A tryptophan in a loop is the landmark of this site, which also offers a run of acidic residues and patches of methionine, phenylalanine and isoleucine. The target is a mycothiol-dependent maleylpyruvate isomerase metal-binding domain-containing protein from Actinomycetes, and the binder is a 63-residue miniprotein.

Target sequence: MSEIAARHARLAADFRSTAASVPPGRWDAPSPCQGWTAHDVVAHVIEAHLMQLGFADAVPQNVPDAVEAPVEALDVVIAAVQEQLGDPDRATQVIDGIAGQMPWETSVDSFLCFDLLVHRWDLSRAAGLPEALPPEDVRWASAVADGFGEMLHAEGVCAPPLEPPQDADEQTTFLARLGRRAW

Starting binder: MKFDLDPRIDRIADVFRQVFETNGPRLFRRFGIDPEAYFTPGKISRDRLKYFLKRYPLFLYFR

In silico complex, binder last:
Amino acid sequence: MSEIAARHARLAADFRSTAASVPPGRWDAPSPCQGWTAHDVVAHVIEAHLMQLGFADAVPQNVPDAVEAPVEALDVVIAAVQEQLGDPDRATQVIDGIAGQMPWETSVDSFLCFDLLVHRWDLSRAAGLPEALPPEDVRWASAVADGFGEMLHAEGVCAPPLEPPQDADEQTTFLARLGRRAW
Amino acid sequence: MKFDLDPRIDRIADVFRQVFETNGPRLFRRFGIDPEAYFTPGKISRDRLKYFLKRYPLFLYFR
Repeated sequence: MSEIAARHARLAADFRSTAASVPPGRWDAPSPCQGWTAHDVVAHVIEAHLMQLGFADAVPQNVPDAVEAPVEALDVVIAAVQEQLGDPDRATQVIDGIAGQMPWETSVDSFLCFDLLVHRWDLSRAAGLPEALPPEDVRWASAVADGFGEMLHAEGVCAPPLEPPQDADEQTTFLARLGRRAW
Repeated sequence: MKFDLDPRIDRIADVFRQVFETNGPRLFRRFGIDPEAYFTPGKISRDRLKYFLKRYPLFLYFR
């Protein structure tokens, strides 16, 4: 298993576990993503998987409805991405995506894995679930954010960065950089 | 890094159409897209897709 395949498997499992824990009455709760409920956060993560699979010519048939069966839909799209990542020829194929040409797995890592981590926090906040993210994943994602530079705060992406509290931990500092108030 | 959509817009439109046909119109309604812009087979409007991507450039990947 490649480093990227292992990261996707771990981050996707964490997100899926969080989604499976959402209390039924919390799915309509507002999230830190302005205008999005917990439902919308999960639906977005499913859609992000589908877009990556589209660039790999590997969109699965019969994906369960994201509103009616969010965890089942997650299981389908996560398994499909893992299948592609597990085949070296498919994983390293160069795609011509929105951000330019790159190996498909690099696109998965830079965009989908980053999204899985950040949106797990969004979902946890919306649903009243534990918000701690693994510190090593936060450090990894901080490095990814450095690579995005100003693009991270382009219109429609992350809200402008916030000034974190003086004594903020690594997670709170990372989230503040993404326009998220975790204090 | 600065991306230019013009050389890629046809491929992006094809990917978007594949996802729509598999996941249905609900995907597009969440982003405020009129589903009828995408119900015409083989005729995804390049200008409509460019307009959408200018307003939601990396929206499909993060927010």

All structures and effects on binding here are computational predictions, not measurements.

At the start, the binder's first helix lies across target L50, M51, G54 and F55. Its second helix offers arginines to target E47 and D65, and its C-terminal loop reaches target W36, F111 and F148. Each trial makes swaps in the parent, the best design so far, and is compared with it. Swaps always name binder residues.

Trial 1, R8T+V19M, ranks far worse than the parent. Binder R8, in the N-terminal loop, forms a salt bridge with target D96 and a hydrogen bond to the target G97 backbone, while V19, in the binder's first helix, rests on target L50 and M51. Threonine lacks arginine's charge and reach, and methionine needs more room than valine. Either could matter, but the variant has no reliable pose to inspect.

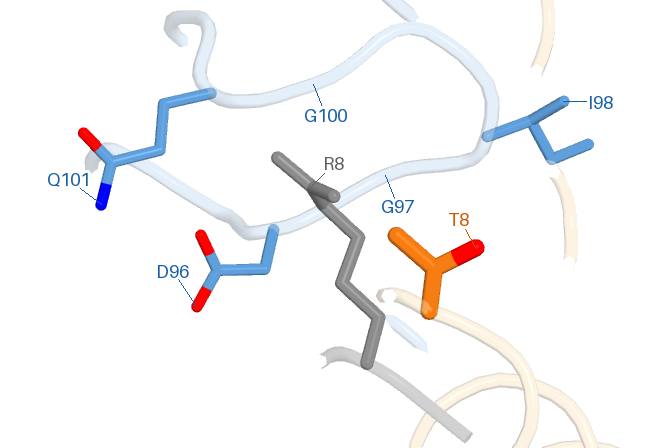
R8T near target D96, G97 and I98, with the old side chain in gray, the new one in orange and target residues in blue. Only one of the repeated predictions is pictured each time, with dashes for its possible hydrogen bonds; only those that persist from model to model count as bonds in the text.

Trial 2 is R11D+F59Y, and computed binding goes down sharply. From the first helix, binder R11 hydrogen bonds to the backbone of target G54 and F55 and pairs with target D57; binder F59 only grazes target H44. An aspartate at 11 would plausibly be repelled, but the variant's placement is uncertain and the two swaps cannot be separated.

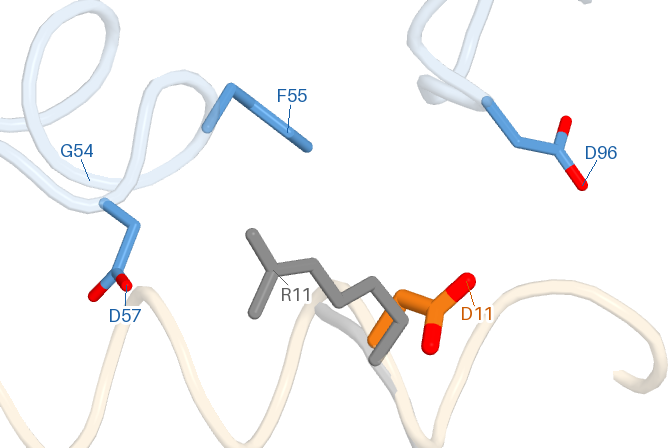
R11D beside target G54, F55, D57 and D96.

In trial 3, V15I+F59H scores below the parent. Binder V15 sits against target M51, G54 and F55. Glycine lets a neighboring helix come close, so isoleucine's extra carbon may crowd this spot. The more polar ring at 59 could also be responsible, and no dependable pose settles the question.

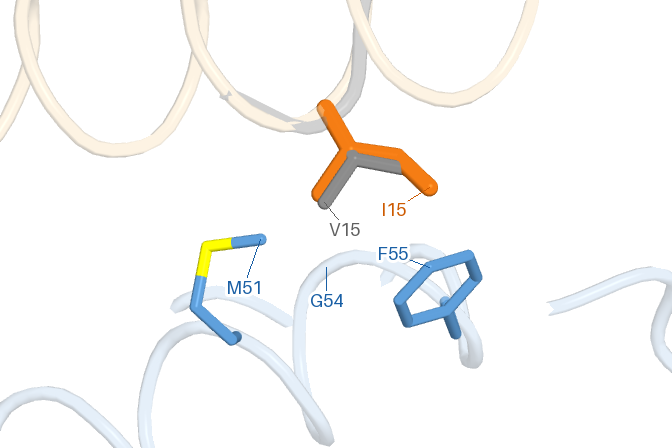
V15I facing target M51, G54 and F55.

Trial 4 makes V15P alone, with a strongly negative predicted effect. The variant cannot be placed with confidence. Proline has no backbone NH to donate, so it probably distorts the binder helix that lies along target G54 and F55.

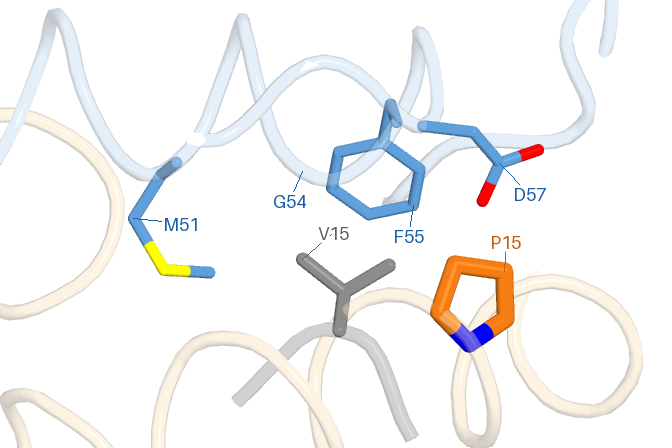
V15P laid onto the parent's pose, with target M51, G54, F55 and D57.

R30Q, in trial 5, is predicted to bind worse. Binder R30, in the second helix, makes a salt bridge with target E47. Glutamine is polar but neutral, so the lost charge is a likely cause, although the new contacts are unresolved.

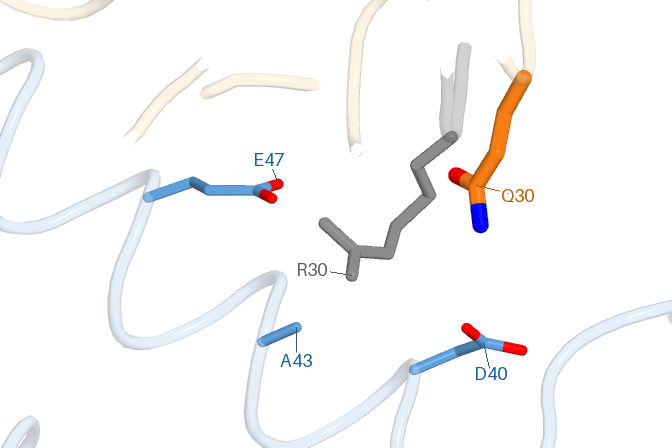
R30Q laid onto the parent's pose, near target D40, A43 and E47.

Trial 6, N23Q+L27M, ranks better. Binder N23, in the first helix, scarcely reaches target E47 and L50, whereas glutamine, one carbon longer, packs against both. In the second helix, binder M27 meets target E47 as leucine does. The added reach at 23 is an appealing explanation, but neither swap is tested alone. Both pass into the new parent.

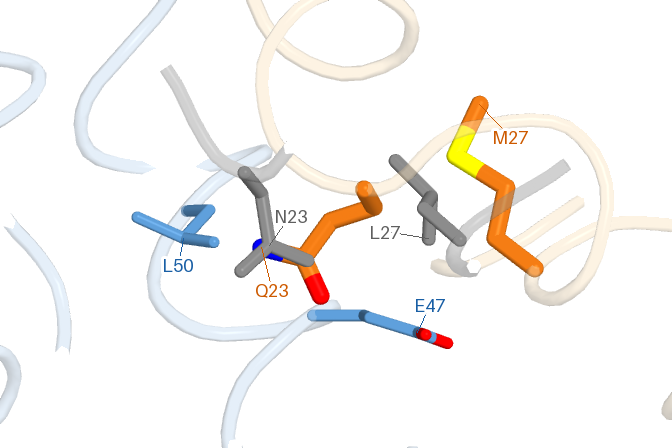
N23Q+L27M alongside target E47 and L50.

Trial 7 brings R30F, which scores far below the parent. In this parent, binder R30 forms salt bridges with target D40 and E47, lies against target W36 and A43, and hydrogen bonds to that tryptophan through its own backbone. The variant yields no trustworthy pose. With both glutamine and phenylalanine falling short, this acidic patch appears to favor a positive charge.

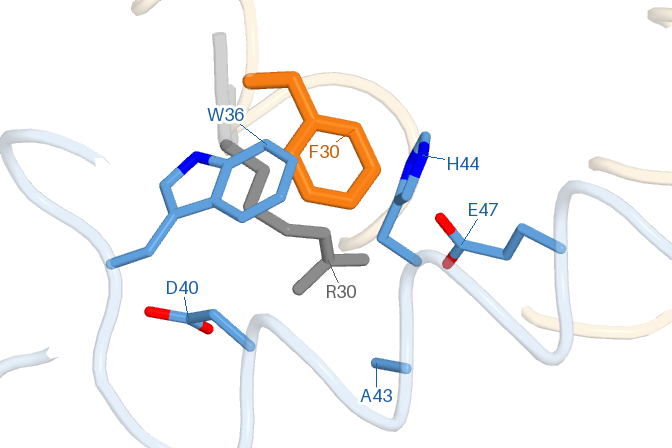
R30F among target W36, D40, A43, H44 and E47.

With F62L in trial 8, computed binding goes up sharply. In the C-terminal loop, binder F62 touches target F111, F114, D115, F148, L152 and V157; leucine keeps only F114, F148 and V157. Next door, however, binder R63 gains packing against target H44 and H119 and a hydrogen bond to the target V157 backbone. The smaller side chain may let the tail settle more closely, outweighing its own lost contacts and a lost hydrogen bond from binder R8 to target I98. This design becomes the parent.

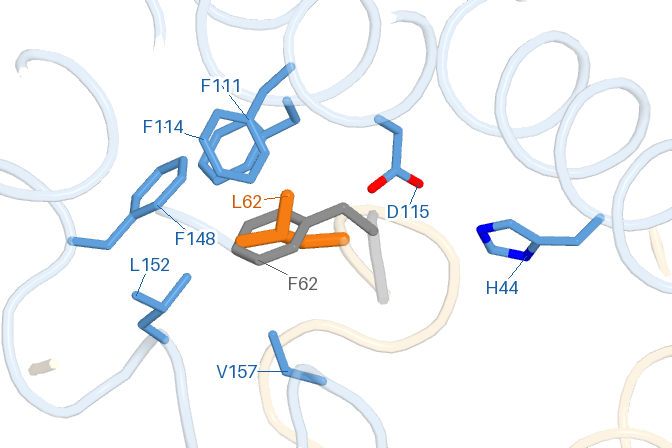
F62L surrounded by target F111, F114, D115, F148 and V157.

Trial 9, Y61F, is predicted to bind far worse. Binder Y61 nestles among target M51, F55, I98, A99 and F111 and hydrogen bonds to the I98 backbone. Phenylalanine loses that bond and contacts target Q52, I98 and F111, while binder R63 lets go of target H44 and D115. Since only a hydroxyl is removed, that group probably positions the ring and the tail around it.

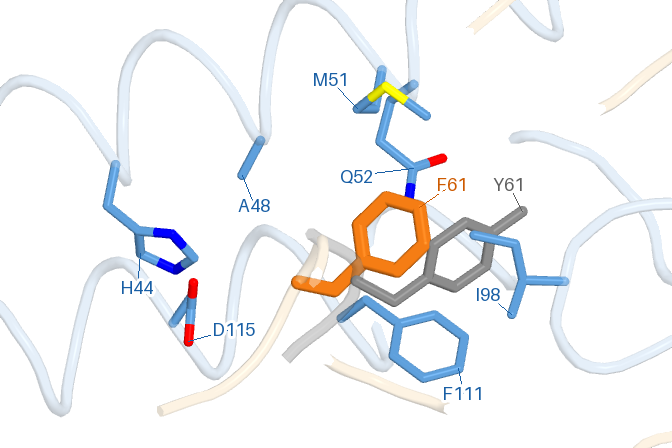
Y61F with target M51, Q52, I98 and F111.

In trial 10, the predicted effect of R63K is negative. At the binder's terminus, lysine preserves the packing against target W36, H44 and H119 and the backbone bond to target D115. It drops the hydrogen bond to the target V157 backbone, which suggests that arginine's branched head supplies something beyond charge.

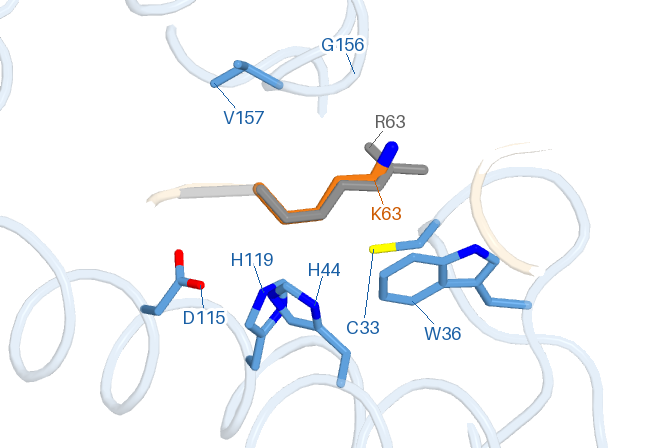
R63K near target W36, H44, D115, H119 and V157.

Trial 11 combines L62F+R63K and ranks far worse. The restored phenylalanine regains its broad contacts, but binder K63 now lies by target C33, W36 and R180, without target H44 or H119. Binder Y61 also loses target F55 and A99. Lysine does reach the histidines beside leucine in trial 10, so the bulk at 62 is the likely cause of this shift.

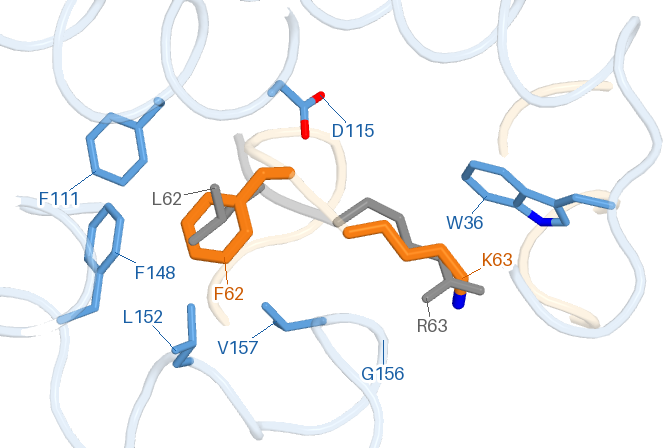
L62F+R63K with target W36, F111, D115, F148 and V157.

R8N+L62F, in trial 12, scores far below the parent. Binder N8 keeps the hydrogen bond to target G97 but cannot form the salt bridge with target D96. With phenylalanine at 62, binder R63 comes away from target H44 and H119. Undoing trial 8 could account for the drop, so the cost of R8N remains unknown.

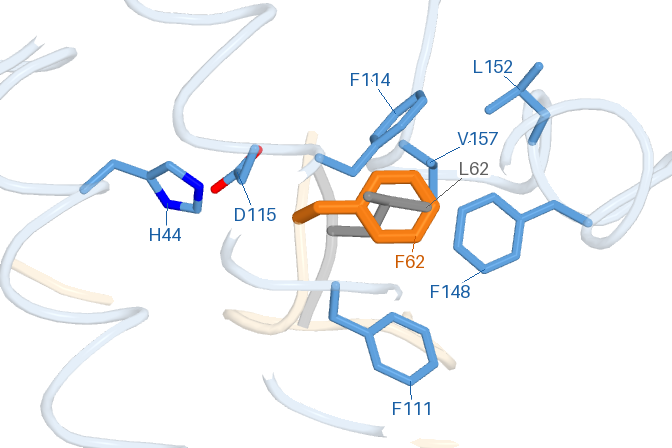
L62F amid target H44, F111, F114, F148 and V157.

Trial 13 applies V15P to the current parent, and computed binding goes down steeply. Proline still touches target G54 and F55, but binder R11, one turn away, loses its hydrogen bonds to both and picks up a salt bridge with target D96. This fits the helix distortion proposed in trial 4: a swap can keep its own contacts while disturbing a neighbor's.

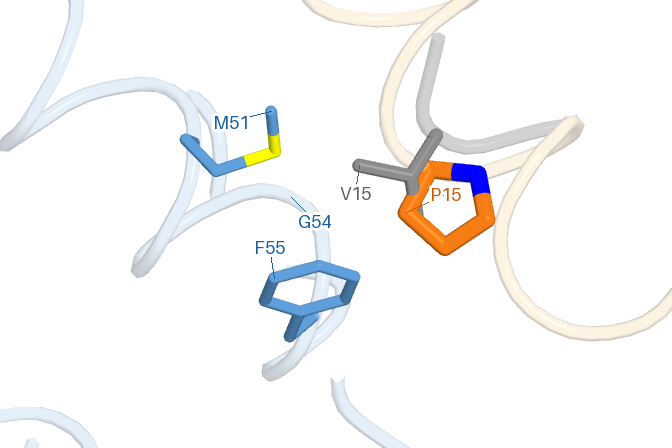
V15P against target M51, G54 and F55.

For L60P in trial 14, the predicted effect is strongly negative. Binder L60 leans on target E47 and M51, and proline retains only the methionine. Binder Y61 loses its hydrogen bond to target I98, and binder R63 loses target H44. Although this is a loop, proline's restricted backbone seems unable to hold the tail in the same shape.

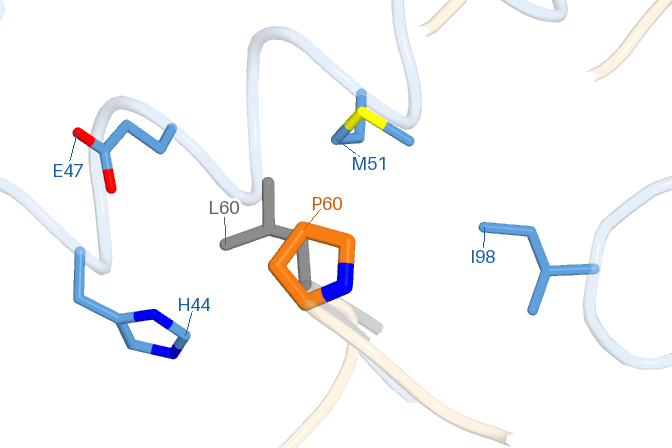
L60P near target H44, E47, M51 and I98.

Trial 15, R63D, ranks far worse. Where arginine packs and hydrogen bonds, the short aspartate merely brushes target W36, H119, V157 and their neighbors. Lost reach probably contributes, as may an added negative charge near target D115. Binder R30 also gives up its backbone bond to target W36.

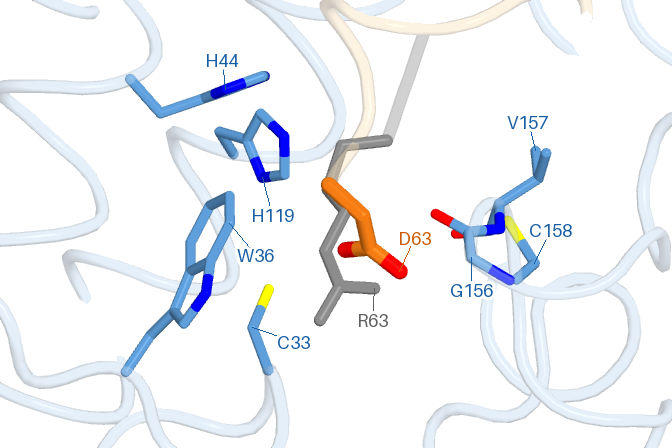
R63D among target C33, W36, H44, H119 and V157.

In trial 16, Y56N+L62F is predicted to bind far worse. Binder Y56, early in the C-terminal loop, rests against target E155, whereas asparagine finds no lasting contact. Binder F62 adds target F111 to leucine's contacts, while binder Q23 and F31 lose target E47 and G156, respectively. Because phenylalanine at 62 is already disfavored, the share due to Y56N is unclear.

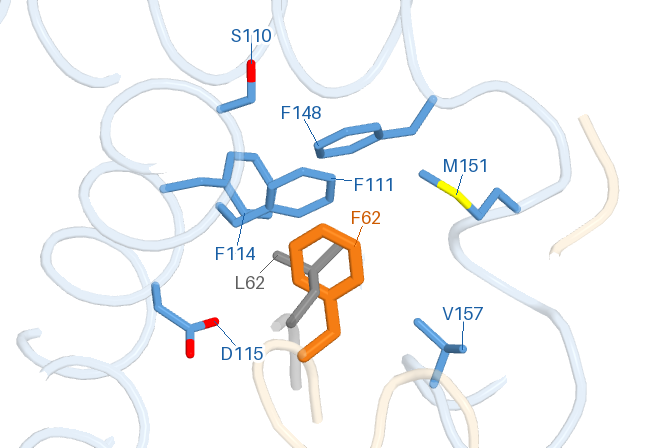
L62F beside target F111, F114, F148 and V157.

The best design overall comes from trial 8. It carries N23Q+L27M+F62L, ranks far better than the start and has a confidently predicted interface.

Final binder: MKFDLDPRIDRIADVFRQVFETQGPRMFRRFGIDPEAYFTPGKISRDRLKYFLKRYPLFLYLR

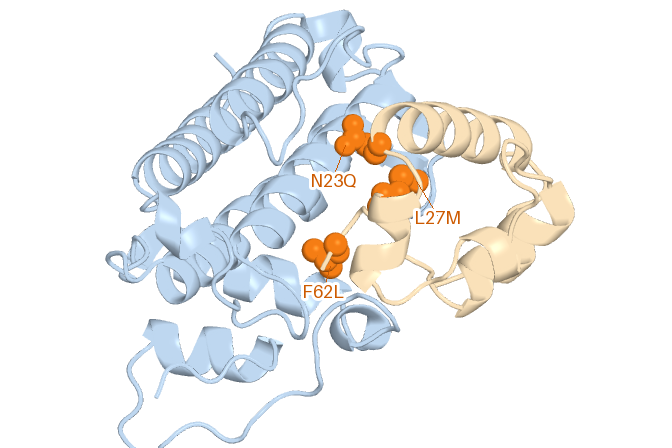
The whole final complex, with the target in pale blue, the binder in pale orange and the side chains changed from the start as orange spheres.

The predictions favor, above all, a closely fitted binder tail. That means tyrosine at 61 to bond with the target I98 backbone, leucine rather than phenylalanine at 62 against target F114, F148 and V157, and arginine at 63 to reach target W36, H44, H119 and the V157 backbone. They also favor arginine at binder position 30, facing target D40 and E47, and the binder pair Q23 and M27. Valine at 15 suits the close approach to target G54 and F55. Binder R8 and R11, opposite target D96 and D57, look worth keeping, though that evidence comes only from paired swaps.

The changes to avoid, by the same predictions, are proline at 15 or 60, a neutral side chain at 30, loss of the hydroxyl at 61, and lysine or especially aspartate at 63. At this site, a side chain that lets its neighbors settle can be worth more to modelled binding than one that touches more of the target itself.